The target is a DUF2203 domain-containing protein from Gemmatimonadota: MTKKFSLDEANRMLPLVTRIVRDIIEHYREWQRTVEAFEIAATLNRSDKPTPEAEALQHKAQELARDIQGFVGELTRLGLEFKGFELGLVDFPADVEGRNIFWCWKHGEPEVGYWHDLDAGFNGRQPVDALLQPSIAHHH

The starting design is a 72-residue minibinder: MPEPLSAREKLARVRQFGEELFEENREQLVDAAERSGASARAIRRRLREFDRERRRFQRRMDALAESYDRRQ

Predicted structure:
């Protein structure tokens, strides 16, 4: 069974989720820089033997990739979807009156304040206030 | 003792670890989306940004590998 989150649960988890996502993004940016440096070093190398610089960069890239995999695994074990390394998007699975949706948070946002349905993405997300407004026709 | 890796083999290692990073994350996204009942179309939409990042990395690694192959 897939864990479902209330909006309050999602916001209570956000301090932990923020730290994990920050680690992911910082390590991914360093991984990108390390791969770029490796590419430059490898391009300048005219021999079949790696230079000490390229060797160190390869090992650093490997270590960073393993660290990122571990951090993403932490989010997955919490039941969350991490939606791409550059944007830092996290979706919290939710069930609102039998409807499967996501609470949506982007790195840097101070709270979980958006939602989208299963078929929408970041660009189709809406403020939670619009979802949580009571229907006047259903409550008196 | 195994022979030291060549420069070309080190490139293959960098490519391999990058591919493993992207593939594991992709599998987790697909698994989570399927458990949530998302359609195949919705899953493809969720993966669009991620797959773009992955293809960009692949193209850079392929270009570097081609550069090595031309040095023969």
């Amino acid at each position: 069974m897939t864990k479902k989150f209330s909006l309050d649960e999602a916001n209570r988890m956000l301090p932990l989720v923020t730290r994990i996502v920050r680690d992911i993004i910082e390590h991914y940016r360093e991984w990108q820089r390390t791969v770029e440096a490796f590419e430059i070093a490898a391009t300048l190398n005219r021999s079949d033997k790696p230079t000490p610089e390229a060797e160190a960069l390869q090992h650093k890239a490997q270590e960073l990739a393993r660290d990122i995999q571990g951090f993403v695994g932490e989010l997955t074990r919490l039941g969350l979807e991490f939606k791409g390394f550059e944007l830092g998007l996290v979706d919290f699975p939710a069930d609102v009156e039998g409807r499967n949706i996501f609470w949506c948070w982007k790195h840097g946002e101070p709270e979980v304040g958006y939602w989208h349905d299963l078929d929408a993405g970041f660009n189709g997300r809406q403020p939670v206030d619009a979802l949580l407004q009571p229907s006047i026709a259903h409550h008196h | 003792m195994p022979e030291p890796l060549s420069a070309r083999e080190k490139l293959a290692r960098v490519r391999q670890f990058g591919e493993e990073l992207f593939e594991e994350n992709r599998e987790q996204l697909v698994d989570a989306a399927e458990r949530s009942g998302a359609s195949a179309r919705a899953i493809r939409r969720r993966l669009r940004e991620f797959d773009r990042e992955r293809r960009r990395f692949q193209r850079r690694m392929d270009a570097l590998a081609e550069s090595y192959d031309r040095r023969q």

The binder's two helices lie across a helical face of the target, which includes Trp31, Phe38 and Gln58, and reach a strand and loop running from Glu81 to Glu86. Every structure and outcome here is a computed prediction, and none comes from an assay. Each mutant is compared with its parent sequence, the best binder design so far.

## Mutant 1: R71A

How does R71A change predicted affinity? It falls. Binder Arg71, at the end of helix 2, hydrogen-bonds to the backbone of target Ala42, Thr43 and Asn45. Alanine cannot reach or donate to those groups, which probably explains why the mutant has no reliable placement.

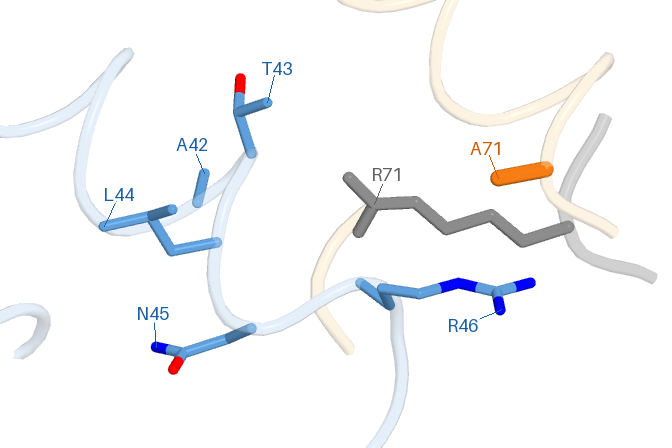
R71A near target Ala42, Thr43 and Asn45, with the old side chain gray, the new one orange and target residues blue. Only one of the repeated predictions is pictured each time, with dashes for its possible hydrogen bonds; some don't hold up in repeat predictions, and the text doesn't count them.

## Mutant 2: A7V, L29R, A32Q, Y68H

Does a mutant with A7V, L29R, A32Q and Y68H match, exceed or fall short of the parent's predicted binding? It falls short. The original residues touch target Asp48, Lys83, Glu81 and Ala42, respectively. Arginine beside target Lys83 could be repelled, but the new arrangement is uncertain and no mutation can be singled out.

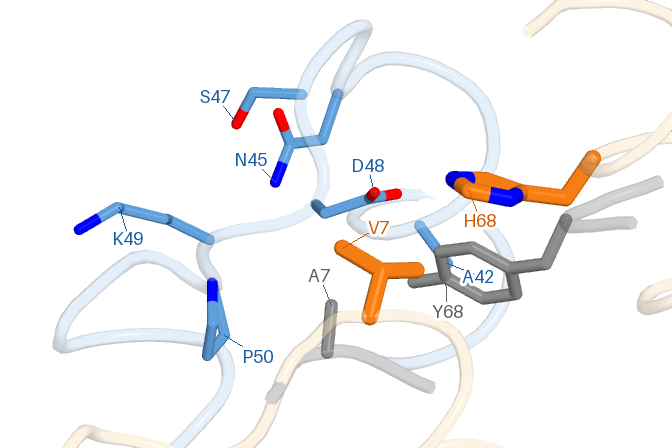
A7V and Y68H with target Ala42, Asp48 and Pro50.

## Mutant 3: A7V, L29H, A32V, R46L

What should we expect from A7V, L29H, A32V and R46L? Expect weaker binding. Leucine cannot keep binder Arg46's salt bridge to target Glu81 or its hydrogen bond to the backbone of target Leu118. Small contact residues also become branched, and without a dependable model these effects remain entangled.

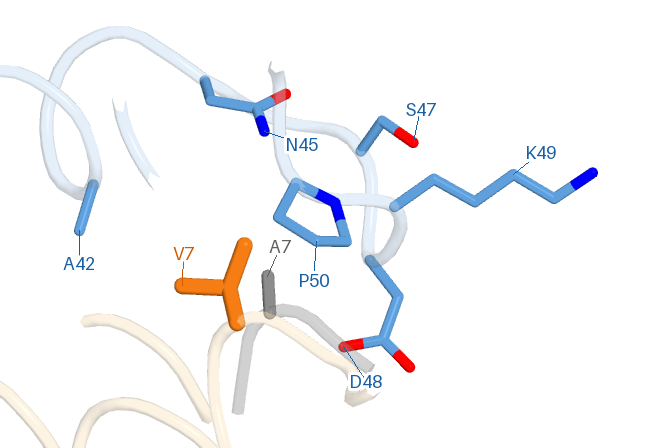
A7V beside target Ser47, Asp48 and Pro50.

## Mutant 4: S6Y, A7Y, A33I, R46K

Is the binder likely to keep, gain or lose binding with S6Y, A7Y, A33I and R46K? It is predicted to lose some. Binder Ser6 and Ala7 sit by target Asp48, where tyrosines may be too bulky. Binder Ala33 and Arg46 both engage target Glu81, so trouble could arise there too. The mutant's placement is unresolved.

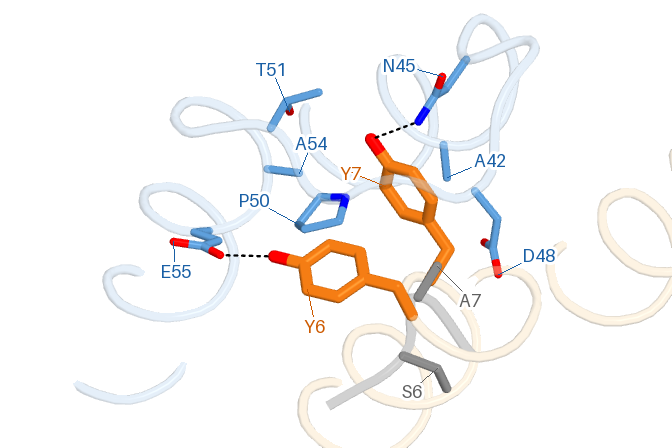
S6Y and A7Y near target Asp48 and Pro50.

## Mutant 5: E24D

What does E24D do to predicted affinity? It holds about steady. Binder Glu24 rests against target Gln69, and the shorter aspartate hydrogen-bonds to the same residue. With charge and partner preserved, this looks like an even trade. The parent sequence stays.

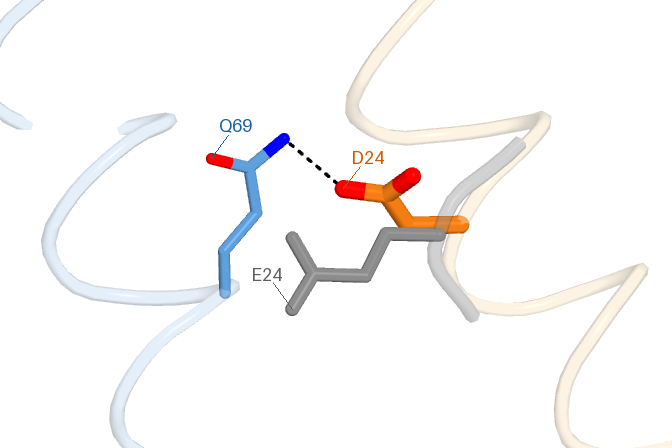
E24D beside target Gln69.

## Mutant 6: R35L, R60Q

How does the R35L and R60Q pair measure up to the parent? Its predicted binding falls short. Binder Arg60 forms salt bridges with target Glu36 and Glu39, whereas glutamine finds no lasting partner. The binder also sits differently, with position 35 trading a backbone hydrogen bond with target Thr2 for contact with target Glu9, Arg12 and Met13. Either mutation could drive the shift.

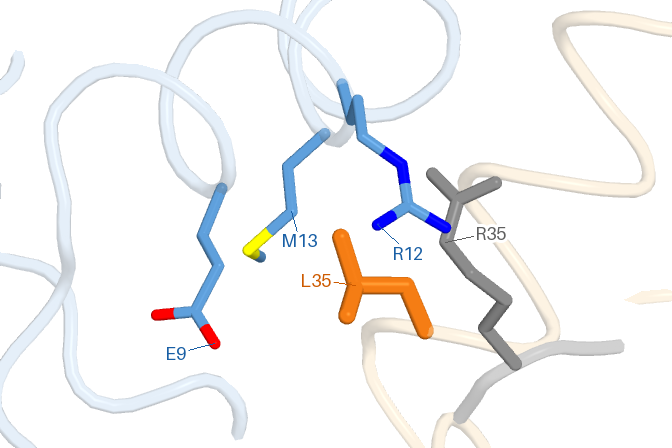
R35L near target Glu9, Arg12 and Met13, with the old binder overlaid on the new pose.

## Mutant 7: A7R

What would A7R do? Expect weaker binding. Binder Ala7 lies close enough to target Asp48 for their backbones to hydrogen-bond. Arginine might seem a natural partner for aspartate, yet no convincing complex emerges. Limited room is a plausible reason, consistent with the valine and tyrosine mutants.

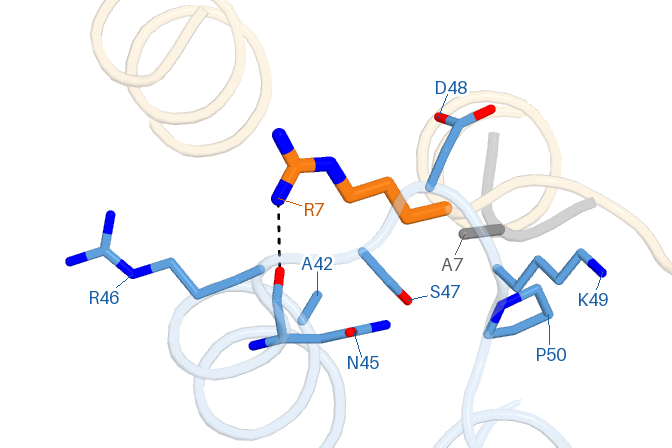
A7R among target Asn45, Asp48 and Lys49.

## Mutant 8: E24A, Q28R, R46A, F57L

Do E24A, Q28R, R46A and F57L preserve, add or cost binding? The prediction is a large loss. The replaced residues meet target Gln69, Thr76, Glu81 and Trp31, respectively. Polar links and aromatic packing change together, and the mutant is placed too uncertainly to say which matters most.

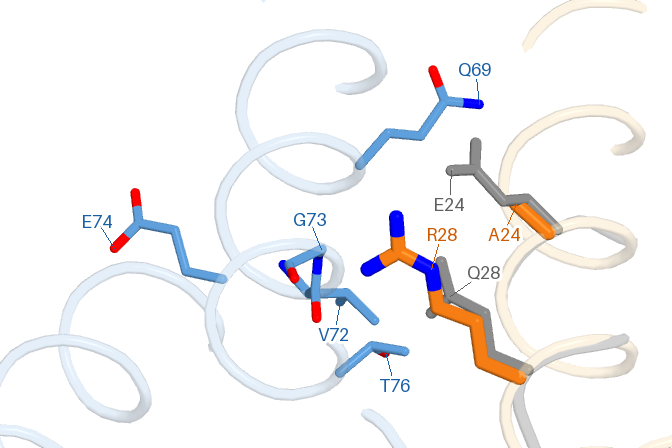
Q28R and E24A near target Gln69 and Thr76, with the mutant overlaid on the parent's pose.

## Mutant 9: L64F

How does predicted affinity respond to L64F? It falls sharply. Binder Leu64 nestles against target Glu39 and Ala42, while the phenylalanine version finds no clear fit. Both side chains are hydrophobic, so shape is the likely problem: a rigid ring may not fit against this helix.

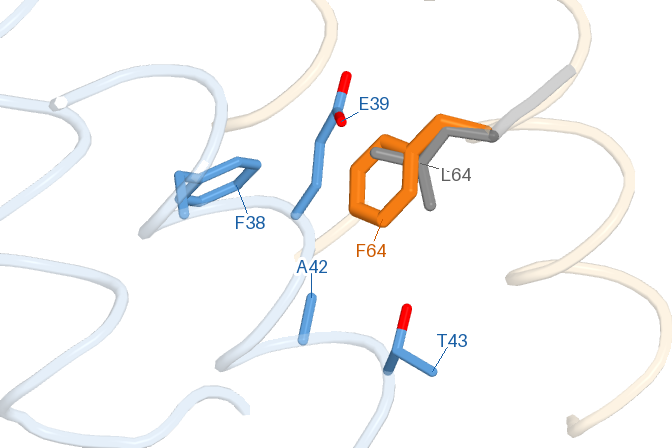
L64F beside target Phe38, Glu39 and Ala42.

## Mutant 10: A32E

Does A32E match, beat or trail the parent? It trails in predicted binding. Binder Ala32 touches target Glu81, so glutamate brings bulk and negative charge next to an acid. Crowding or repulsion would make sense, though there is no trustworthy structure to confirm either.

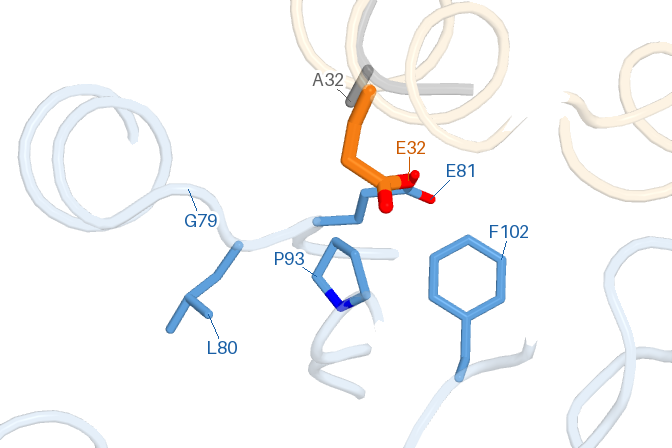
A32E near target Glu81 and Phe102, with the mutant overlaid on the parent's pose.

## Mutant 11: L21V, N25D, E53D, F57L

What would you expect from L21V, N25D, E53D and F57L? Expect much weaker binding. Binder Leu21, Asn25 and Glu53 all contact target Phe85, and binder Phe57 meets target Trp31. These modest-looking substitutions may together loosen the fit around the aromatic patch, although their new contacts cannot be established.

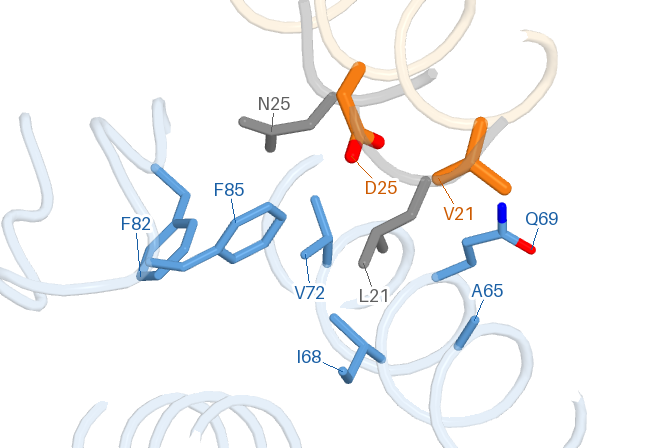
L21V and N25D near target Ile68 and Phe85, with the mutant overlaid on the parent's pose.

## Mutant 12: F17A, N25H

Will the binder keep, gain or lose binding with F17A and N25H? It is predicted to gain a great deal. Binder Asn25 touches target Phe85. Histidine keeps that contact, adds target Val72 and Phe82, and hydrogen-bonds to the latter's backbone. Binder Ala17 still touches target Gln62.

A ring that both packs and hydrogen-bonds seems well suited to this strand, but removing the phenylalanine may contribute too. Contacts also shift elsewhere, with binder Phe57 reaching target Val35. Both mutations enter the parent sequence.

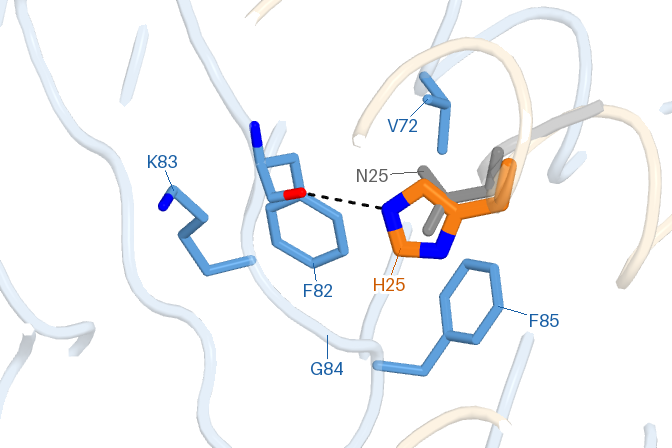
N25H with target Val72, Phe82 and Phe85.

## Mutant 13: A17E, Q28L, R46W, R71M

Where does predicted affinity go with A17E, Q28L, R46W and R71M? It drops steeply, and the binder has no settled position. Methionine cannot reproduce binder Arg71's hydrogen bonds, echoing R71A, and tryptophan cannot form a salt bridge with target Glu81. The changes facing target Gln62 and Thr76 may add to the cost.

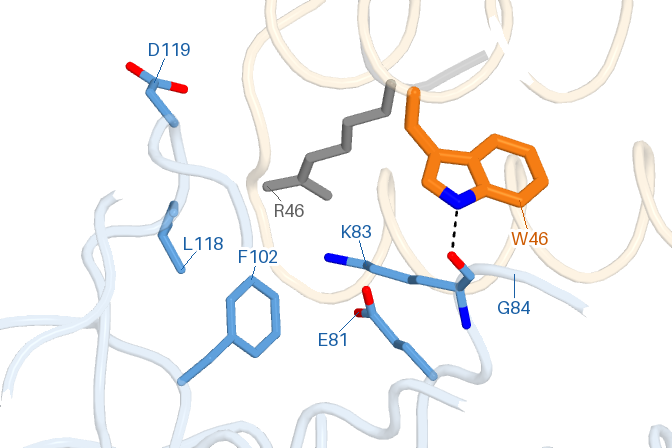
R46W near target Glu81, Lys83 and Leu118.

## Mutant 14: K10Q

Does K10Q retain, exceed or fall short of the parent's predicted binding? It exceeds it. Binder Lys10 lies against target Phe38, Ala54, Glu55 and Gln58, while glutamine touches target Phe38, Pro50 and Gln58. A neutral, shorter side chain may be easier to tuck in here, though the contacts alone do not settle the reason. K10Q is carried forward.

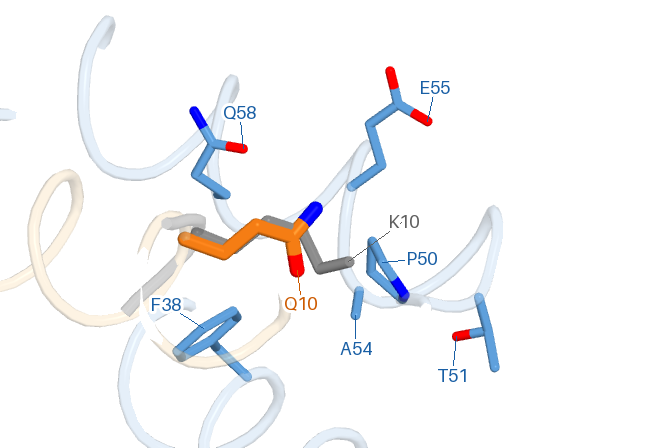
K10Q among target Phe38, Pro50 and Gln58.

## Mutant 15: L21F

What should follow from L21F? Expect far weaker binding. Binder Leu21 contacts target Ile68, Gln69 and Phe85. Phenylalanine trades target Gln69 for Tyr28 and Ala65, while binder His25 stops packing against target Phe82. The larger ring may disturb its neighbor one helical turn away.

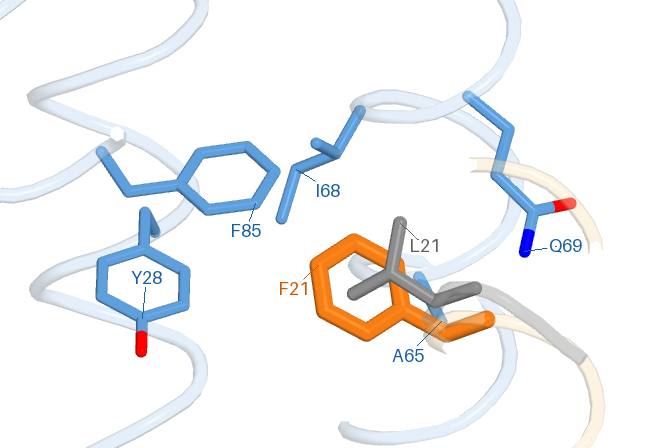
L21F with target Tyr28, Ala65, Ile68 and Phe85.

## Mutant 16: E20A, E24D, R46E, Y68L

Is binding kept, gained or lost with E20A, E24D, R46E and Y68L? A gain is predicted. Binder Arg46 pairs with target Glu81 but sits near the positive target Lys83. Glutamate forms a salt bridge with that lysine instead, though it lies near the negative target Asp91.

Binder Ala20 and Asp24 only graze target Gln69, and position 68 remains marginal. The charge reversal is an appealing explanation, but it is never tested alone. All four mutations join the parent sequence.

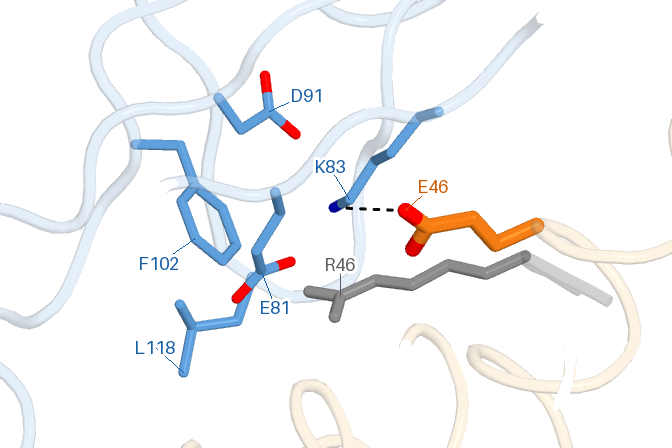
R46E near target Glu81, Lys83 and Asp91.

## Mutant 17: Q10F, V14L, D24L, S36R

How do Q10F, V14L, D24L and S36R affect predicted affinity? It falls a long way. Binder Phe10 adds target Glu55, Leu14 swaps target Gln58 and Ala61 for Val35, and Leu24 leans on target Gln69. Binder Arg36 pairs with target Glu81 but approaches target Lys83. Extra bulk or repulsion may outweigh the new contacts, which reveal no clear culprit.

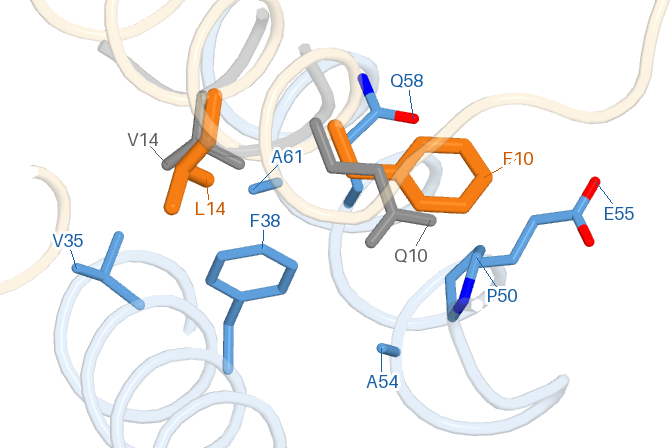
Q10F and V14L with target Val35, Phe38 and Gln58.

## Mutant 18: A38N

Does A38N match, surpass or trail the parent? Predicted binding roughly matches it. Binder Ala38, in the connecting loop, just brushes target Asp119. Asparagine touches target Leu118 and hydrogen-bonds to its backbone, perhaps merely replacing bonds to water. The mutation is not kept.

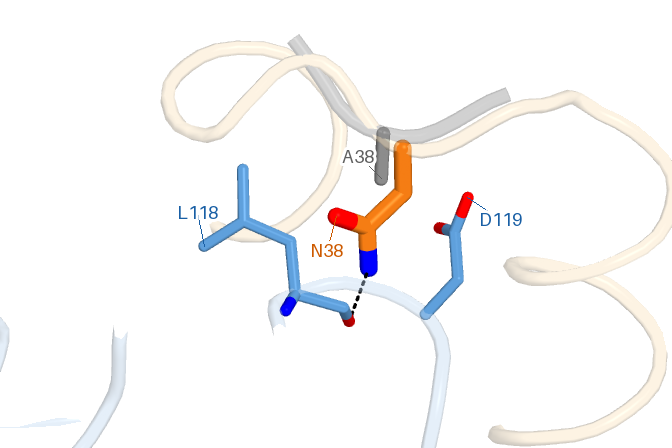
A38N beside target Leu118 and Asp119.

## What this target wants

The best design is mutant 16, carrying K10Q, F17A, E20A, E24D, N25H, R46E and Y68L. Its interface is modelled with confidence, and its predicted binding is far better than the starting design's.

Its sequence is: MPEPLSAREQLARVRQAGEALFEDHREQLVDAAERSGASARAIRRELREFDRERRRFQRRMDALAESLDRRQ

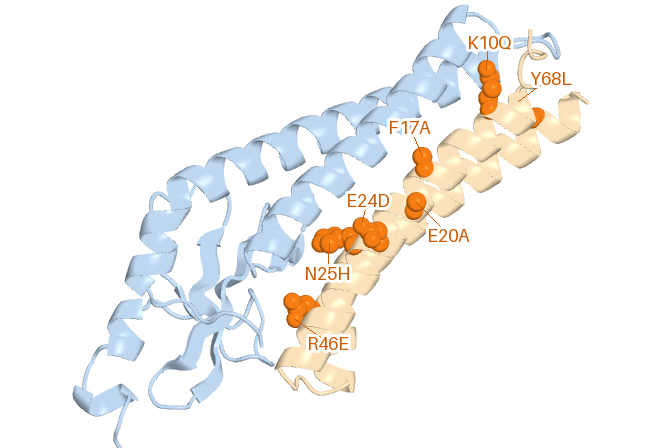
The final complex, with the target pale blue, the binder pale orange and side chains that differ from the start as orange spheres.

The predictions favor a closely fitted hydrophobic center. Binder Leu11, Val14 and Leu64 meet target Phe38, while binder Leu21, Phe22, Phe50 and Phe57 cover the patch formed by target Trp31 and Phe85. Leucine is strongly preferred to phenylalanine at binder positions 21 and 64.

Around that center, they favor glutamine at binder position 10 and arginine at 71, where it bonds to the target's backbone. Binder His25 against target Phe82, Glu46 facing target Lys83 and Arg60 facing target Glu39 also look useful, although that evidence comes from combined mutations.

They favor keeping alanine at binder positions 7 and 32, avoiding in particular arginine at the first and glutamate at the second. An added contact is no guarantee of better predicted binding here, so a larger side chain has to be weighed against what it may displace.